A glutamine stands among leucine, isoleucine and phenylalanine side chains on a helical face of the target, the co-chaperone HscB homolog from Gammaproteobacteria. A 69-residue minibinder is modelled against this face. Every structure and verdict here reflects how a prediction model sees the interface, not an experiment.

Target sequence: MNFNQNFFEIFQLTPSFDLNLDVLGERYQTLQRRVHPDRFVGQGAQAERLATQWATQINEAYRTLSDGLSRAIYLLSMDSIELEENPTLSGAFLMEQIDLREDLEAAELSGEASVVLKFMNRLKNHMAEAEICFQKAHTDGAFEEALQVVYRMQFLKKLMLSARAAEDKLLGY

Starting binder: SEEEEEEIFRRRMTRYILYLLKDLDDAGFGEEAEEFLEELQYAARRKNTEALVELAHQVFRLWIDSDPR

Structure prediction before any mutation:
Amino acid sequence: MNFNQNFFEIFQLTPSFDLNLDVLGERYQTLQRRVHPDRFVGQGAQAERLATQWATQINEAYRTLSDGLSRAIYLLSMDSIELEENPTLSGAFLMEQIDLREDLEAAELSGEASVVLKFMNRLKNHMAEAEICFQKAHTDGAFEEALQVVYRMQFLKKLMLSARAAEDKLLGY
Amino acid sequence: SEEEEEEIFRRRMTRYILYLLKDLDDAGFGEEAEEFLEELQYAARRKNTEALVELAHQVFRLWIDSDPR
Repeated sequence: MNFNQNFFEIFQLTPSFDLNLDVLGERYQTLQRRVHPDRFVGQGAQAERLATQWATQINEAYRTLSDGLSRAIYLLSMDSIELEENPTLSGAFLMEQIDLREDLEAAELSGEASVVLKFMNRLKNHMAEAEICFQKAHTDGAFEEALQVVYRMQFLKKLMLSARAAEDKLLGY
Repeated sequence: SEEEEEEIFRRRMTRYILYLLKDLDDAGFGEEAEEFLEELQYAARRKNTEALVELAHQVFRLWIDSDPR
């Protein structure tokens, strides 16, 4: 275990947006068993602290790589591209945000959770499309384009949270 | 007409920003949301489309970072 490894190296994966989540999950479970603090009980406080530190890093790496948005942000950071404090959003993206927000409002006003669920499925499709766009832009080295896709993924994820809250409200939760 | 289309865009943008400001208020950024609301009202009264777009960019950044979950 080397604390200088990037998250992909921890799991012996090639850095890529397209990765096998089953392989990631299997390697995560294997590493967790090997570094679990219980295996170091009685070996001194420093050994237990190191085991806890390793487990924390493995968990952070897994959490980051298992989620598409977090994985995309991490890949850009490996290319020295960070999220901008004041991003300039394209007019097309602003219009998309407005359209999708209006569609959520209409779905919520219908009073039917099934209509909100259909909208949530549309958001999932939009997210899947965004992930395809990110993979292509990142593979092509178009990192500014990839960054703009990350802003779209952030919007879609946040809007999905609003849609889930609306569905829960209509279901009586 | 172009003016009718721009007016429709301004109204839709205003509603969108209001949605984000409500989310900000619910997330504990009420003071920031009130300051943005004053800017929104000013830009909307002056029919300043460029100011509305710039405000949307500013509000978007805070809105993304404001998830209390």

That glutamine is the target's Gln97, and the binder meets the surface around it with its first and third helices. Below, residues numbered up to 69 are the binder's, and higher numbers are the target's. Each mutant is made from, and compared with, the working design, the best one so far.

## Position 16

What does Tyr16Glu do in the first helix? The calculation strongly disfavors it. Tyr16 hydrogen-bonds to the target's Gln97 and lies against Gln97 and Ile98, whereas the mutant finds no reliable binding pose. Glutamate can accept hydrogen bonds, but it probably makes a poor substitute for a flat ring beside a hydrophobic side chain.

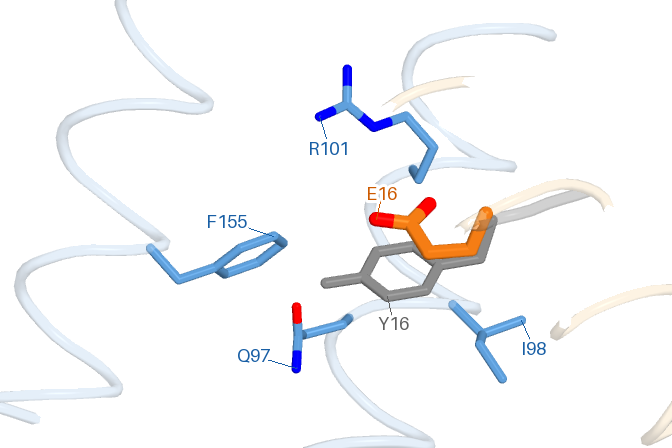
Tyr16Glu near Gln97, Ile98 and Arg101, with the old side chain gray, the new one orange and target residues blue. Each close-up shows one of several predicted models, with close polar atoms joined by dashes; the description keeps to bonds found in a majority of the models.

## Positions 12 and 19

How do Arg12Met and Tyr19Phe fare together in the same helix? They are heavily disfavored, and the model cannot place the binder with confidence. Arg12 rests on Ile98 and forms salt bridges with Asp99 and Glu102, while Tyr19 rests on Arg101 and hydrogen-bonds to Ser162. The changes remove the charge and the hydroxyl behind those polar links, and either loss could be responsible.

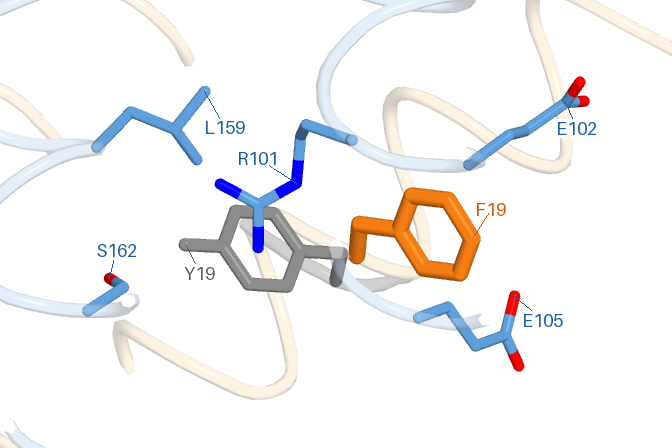
Tyr19Phe beside the target's Arg101, Glu102, Glu105, Leu159 and Ser162.

## Position 57

What follows from His57Met in the third helix? The calculation has no real preference, so histidine stays. His57 touches Thr88, Leu89 and Leu94 and hydrogen-bonds to the Leu89 backbone; methionine keeps only the packing on Leu89. Elsewhere, Phe60 loses Tyr151 and Asp23 gains a salt bridge to Arg101. The histidine's hydrogen bond appears dispensable.

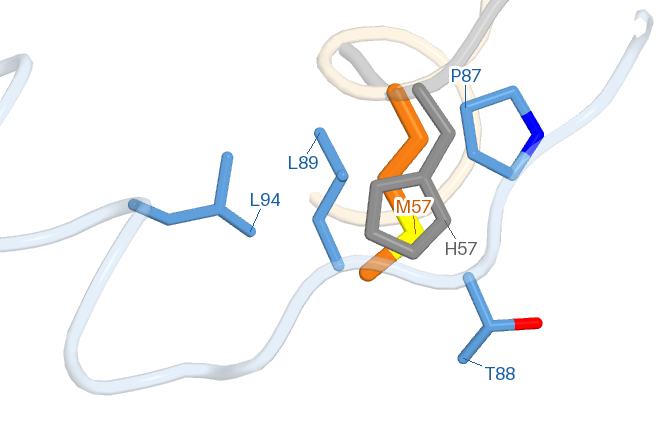
His57Met with the target's Pro87, Thr88, Leu89 and Leu94.

## Position 64

How is Ile64Val, near the end of the third helix, judged? It is favored by the calculation and enters the working design. Both side chains pack against Gln154, although valine is a carbon smaller. Val53 gains contact with Leu94 as His57 leaves Thr88. The smaller residue may let the helix settle differently, but the contacts offer no clear explanation.

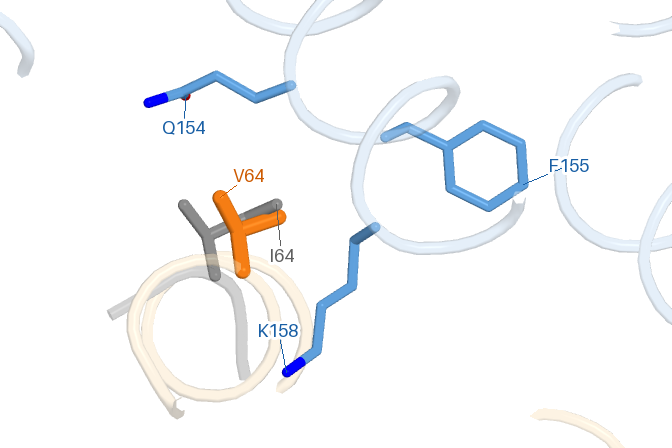
Ile64Val beside the target's Gln154, Phe155 and Lys158.

## Position 56

What effect has Ala56Ser, also in the third helix? It is neither favored nor disfavored, and alanine remains. Each residue only grazes Leu94, so the added hydroxyl seems to have little to gain or disturb.

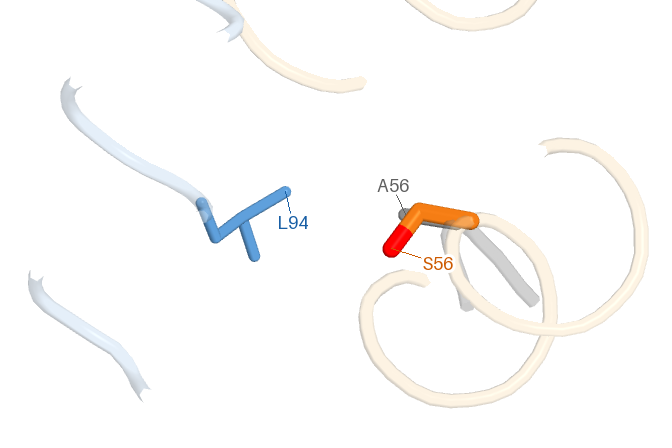
Ala56Ser next to the target's Leu94.

## Position 63

How does Trp63Phe, in the third helix, compare? The calculation disfavors it. Phenylalanine still packs on Phe155 and Lys158, as tryptophan does, but contacts shift elsewhere. Tyr16 reaches Phe155, and Asp23 bonds to Arg101 and Ser162. Meanwhile the Arg15 salt bridge to Glu105 disappears, as does packing of Val53 on Leu94 and Arg61 on Glu85. The larger indole ring may seat the whole binder better.

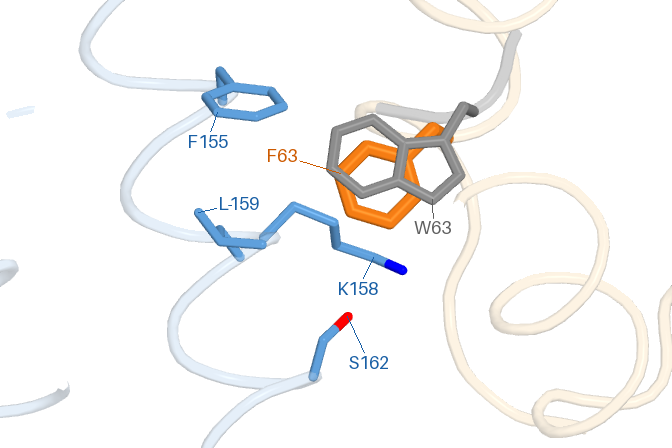
Trp63Phe among the target's Phe155, Lys158, Leu159 and Ser162.

## Positions 5 and 48

What comes of Glu5Met in the first helix with Asn48Asp in a loop? The calculation is indifferent, and the pair is not kept. Neither position holds a consistent contact with the target before or after, which probably explains why altering their charges matters so little.

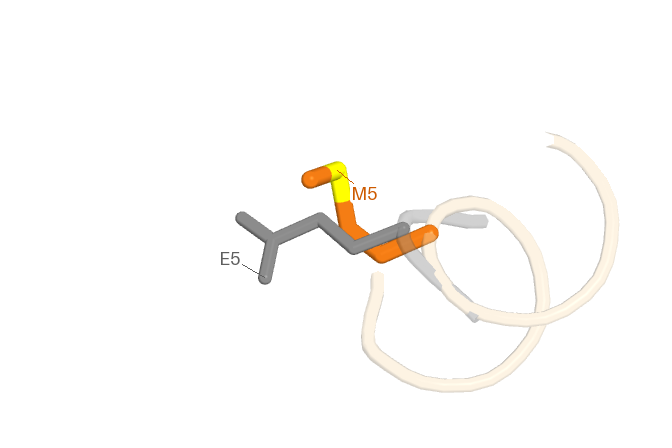
Glu5Met, with no target residue near enough to be drawn.

## Position 12

What happens with Arg12Tyr alone? This mutant is sharply disfavored, and no dependable pose emerges. A tyrosine ring could in principle cover Ile98, but it cannot replace arginine's salt bridges to Asp99 and Glu102. Together with the earlier methionine mutant, this suggests that these acidic target residues need a positive partner.

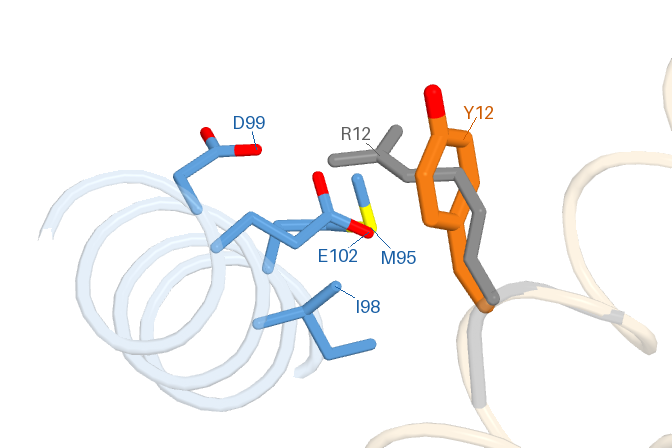
Arg12Tyr laid onto the earlier design's pose, near the target's Met95, Ile98, Asp99 and Glu102.

## Position 67

Where does Asp67Trp, in the binder's tail, leave the design? Far behind, for the calculation strongly disfavors it. Asp67 only brushes Lys158, whereas tryptophan packs on Leu161. His57 regains Thr88, and Val53 loses Leu94. These contacts do not account for so large a drop, though losing a negative charge near Lys158 or adding bulk at the rim may contribute.

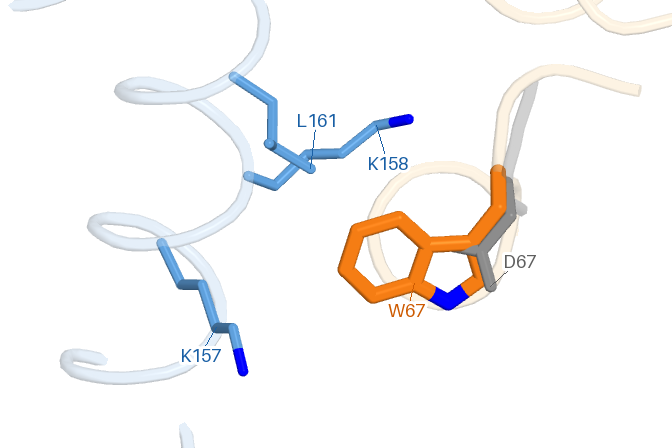
Asp67Trp near the target's Lys157, Lys158 and Leu161.

## Positions 16 and 66

How does Tyr16His fare alongside Ser66Thr in the tail? The calculation rates the pair about level with the working design, which stays as it is. Histidine reproduces tyrosine's hydrogen bond to Gln97 and its packing on Gln97, Ile98 and Arg101. Threonine preserves serine's backbone and side-chain hydrogen bonds to Lys158. His57 picks up Thr88 while Val53 slips off Leu94. Unlike glutamate, histidine offers both a ring and a polar group, which may be what position 16 needs.

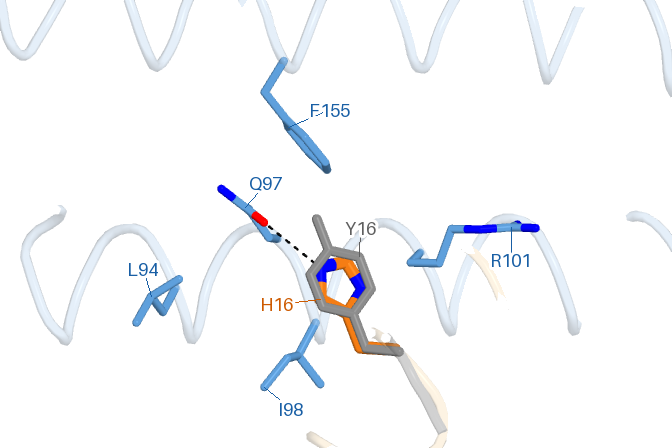
Tyr16His with the target's Leu94, Gln97, Ile98, Arg101 and Phe155.

## Positions 16 and 53

What about Tyr16Ala with Val53Asp in the third helix? The combination is disfavored by a wide margin. Alanine gives up tyrosine's hold on Gln97 and Arg101 and scarcely reaches Ile98, which Met13 also ceases to touch. Aspartate loses valine's packing on Leu94 and finds no lasting partner. Both changes strip cover from hydrophobic target residues, so the blame cannot be divided.

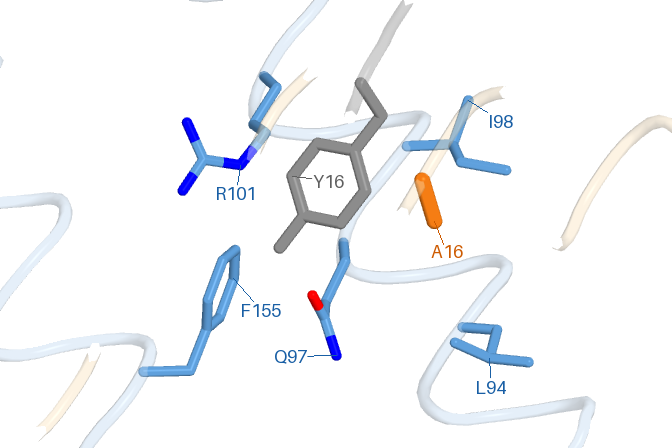
Tyr16Ala with the target's Leu94, Gln97, Ile98, Arg101 and Phe155.

## Positions 61 and 64

How are Arg61Glu and Val64Tyr received in the third helix? The calculation comes down heavily against them. In the working design, Arg61 lies on Glu85 and hydrogen-bonds to Gln154; glutamate touches Asn86 instead. Tyrosine keeps valine's packing on Gln154 and adds a hydrogen bond to it and contact with Tyr151. Tyr16 gains Leu94, but Val53 loses it and Phe60 leaves Phe155. Repulsion from the acidic loop at Glu84 and Glu85, crowding by tyrosine, or both could be displacing the helix.

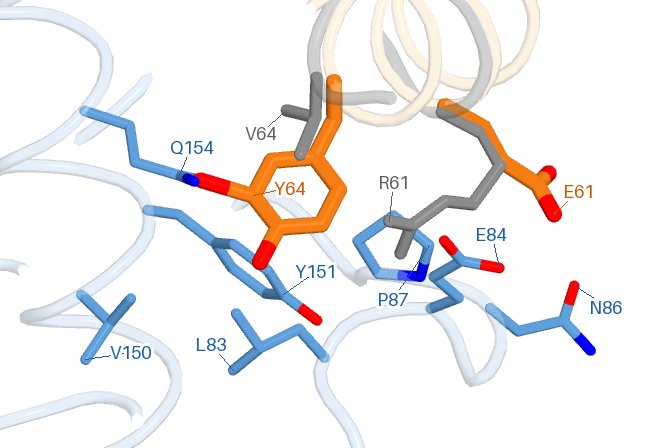
Val64Tyr and Arg61Glu, with the old binder laid onto the new pose, near the target's Glu84, Asn86, Tyr151 and Gln154.

## Positions 23 and 61

What results from Asp23Glu in the first helix with Arg61Lys? The calculation favors this mutant, and both changes join Val64 in the working design. Asp23 hardly reaches Ser162, but the longer glutamate hydrogen-bonds to it. Lysine retains the positive charge and the Glu85 contact, trades arginine's bond to Gln154 for one to the Glu84 backbone, and packs on Pro87. Tyr16 and Ala56 now press on Leu94, and Val64 on Lys158. The fit appears closer overall, though neither change can be credited alone.

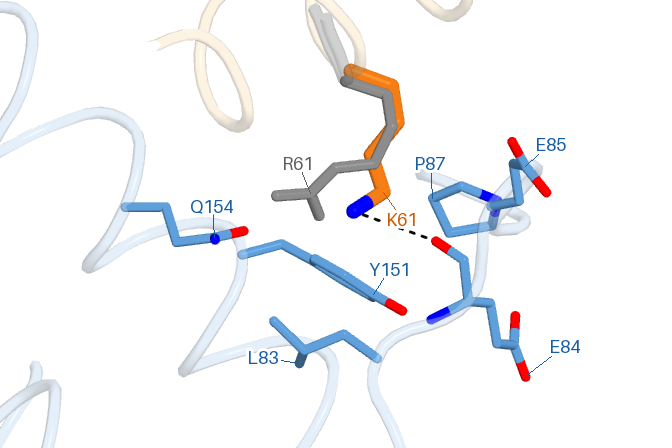
Arg61Lys near the target's Glu84, Glu85, Pro87 and Gln154.

## Positions 13 and 56

What does Met13Ala in the first helix do when paired with Ala56Ser? The calculation sees little difference, and neither is adopted. Alanine loses most of methionine's contact with Ile98, while serine packs on Leu94 as Ala56 does. Phe9 moves onto Leu94 as His57 leaves it. Methionine's packing seems expendable, perhaps because other residues also cover Ile98.

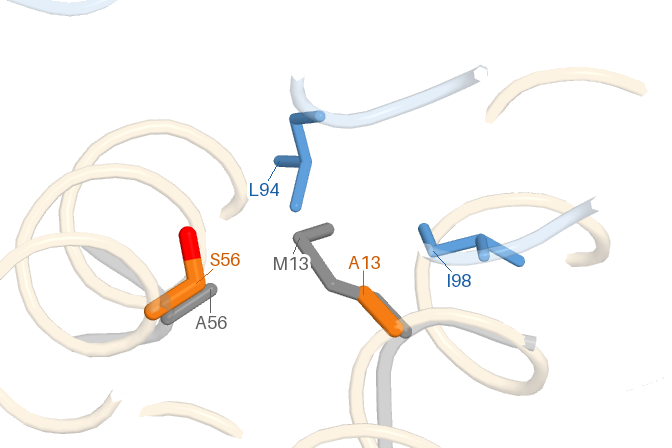
Met13Ala and Ala56Ser beside the target's Leu94 and Ile98.

## Position 56 revisited

How does Ala56Ser alone fare in this working design? Again the calculation leans neither way, so alanine stays. Serine only skims Leu94, which alanine packs against, and Tyr16 and His57 lose that leucine too. His57 gains Thr88 and Phe60 gains Tyr151, possibly in compensation. Either small residue appears acceptable here.

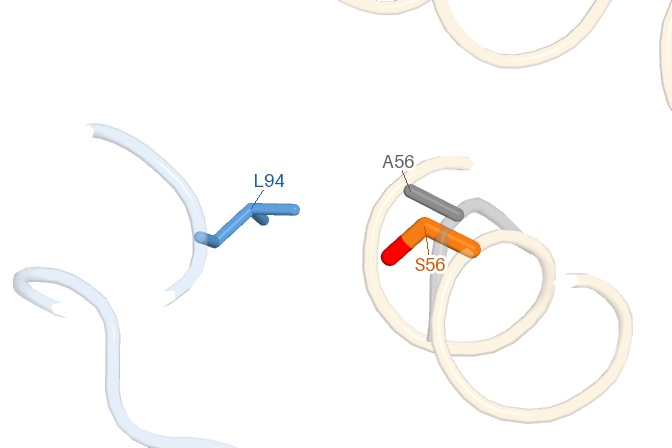
Ala56Ser beside the target's Leu94.

## What the target wants

The best design overall carries Asp23Glu, Arg61Lys and Ile64Val. The calculation favors it far above the starting binder, and its predicted interface is confident.

Final binder: SEEEEEEIFRRRMTRYILYLLKELDDAGFGEEAEEFLEELQYAARRKNTEALVELAHQVFKLWVDSDPR

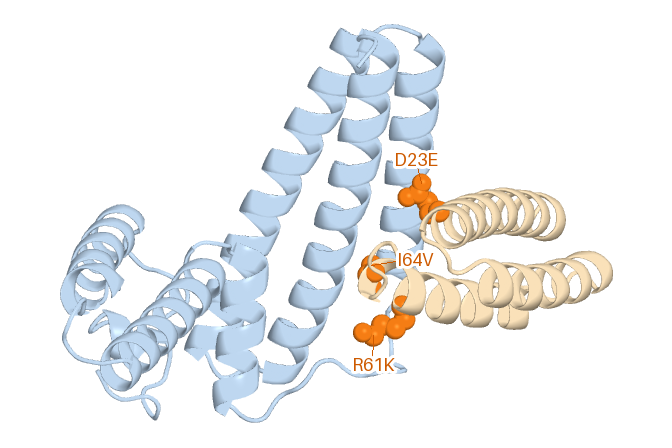
The final complex, with the target pale blue, the binder pale orange and side chains that differ from the start as orange spheres.

On the binder's first helix, the predictions favor arginine at 12, facing the target's Asp99 and Glu102, and a hydrogen-bonding ring at 16, tyrosine or histidine, over Gln97 and Ile98. Tyr19 and Glu23 both bond to Ser162, though neither is tested alone.

On the third helix, they favor tryptophan over phenylalanine at 63, against Phe155 and Lys158, and a compact valine at 64, against Gln154. A positive residue at 61 seems to suit the acidic loop, with lysine in the best design. Phe60, never varied, lies on Leu89, Phe93, Gln97 and Phe155, while Val53 helps cover Leu94. Positions 5, 13, 48, 56, 57 and 66 tolerate the changes tried.

The predictions argue against removing the charge at 12 or the ring at 16, and against tryptophan at 67. Aspartate at 53, glutamate at 61 and tyrosine at 64 are also suspect, although each appears only alongside another change.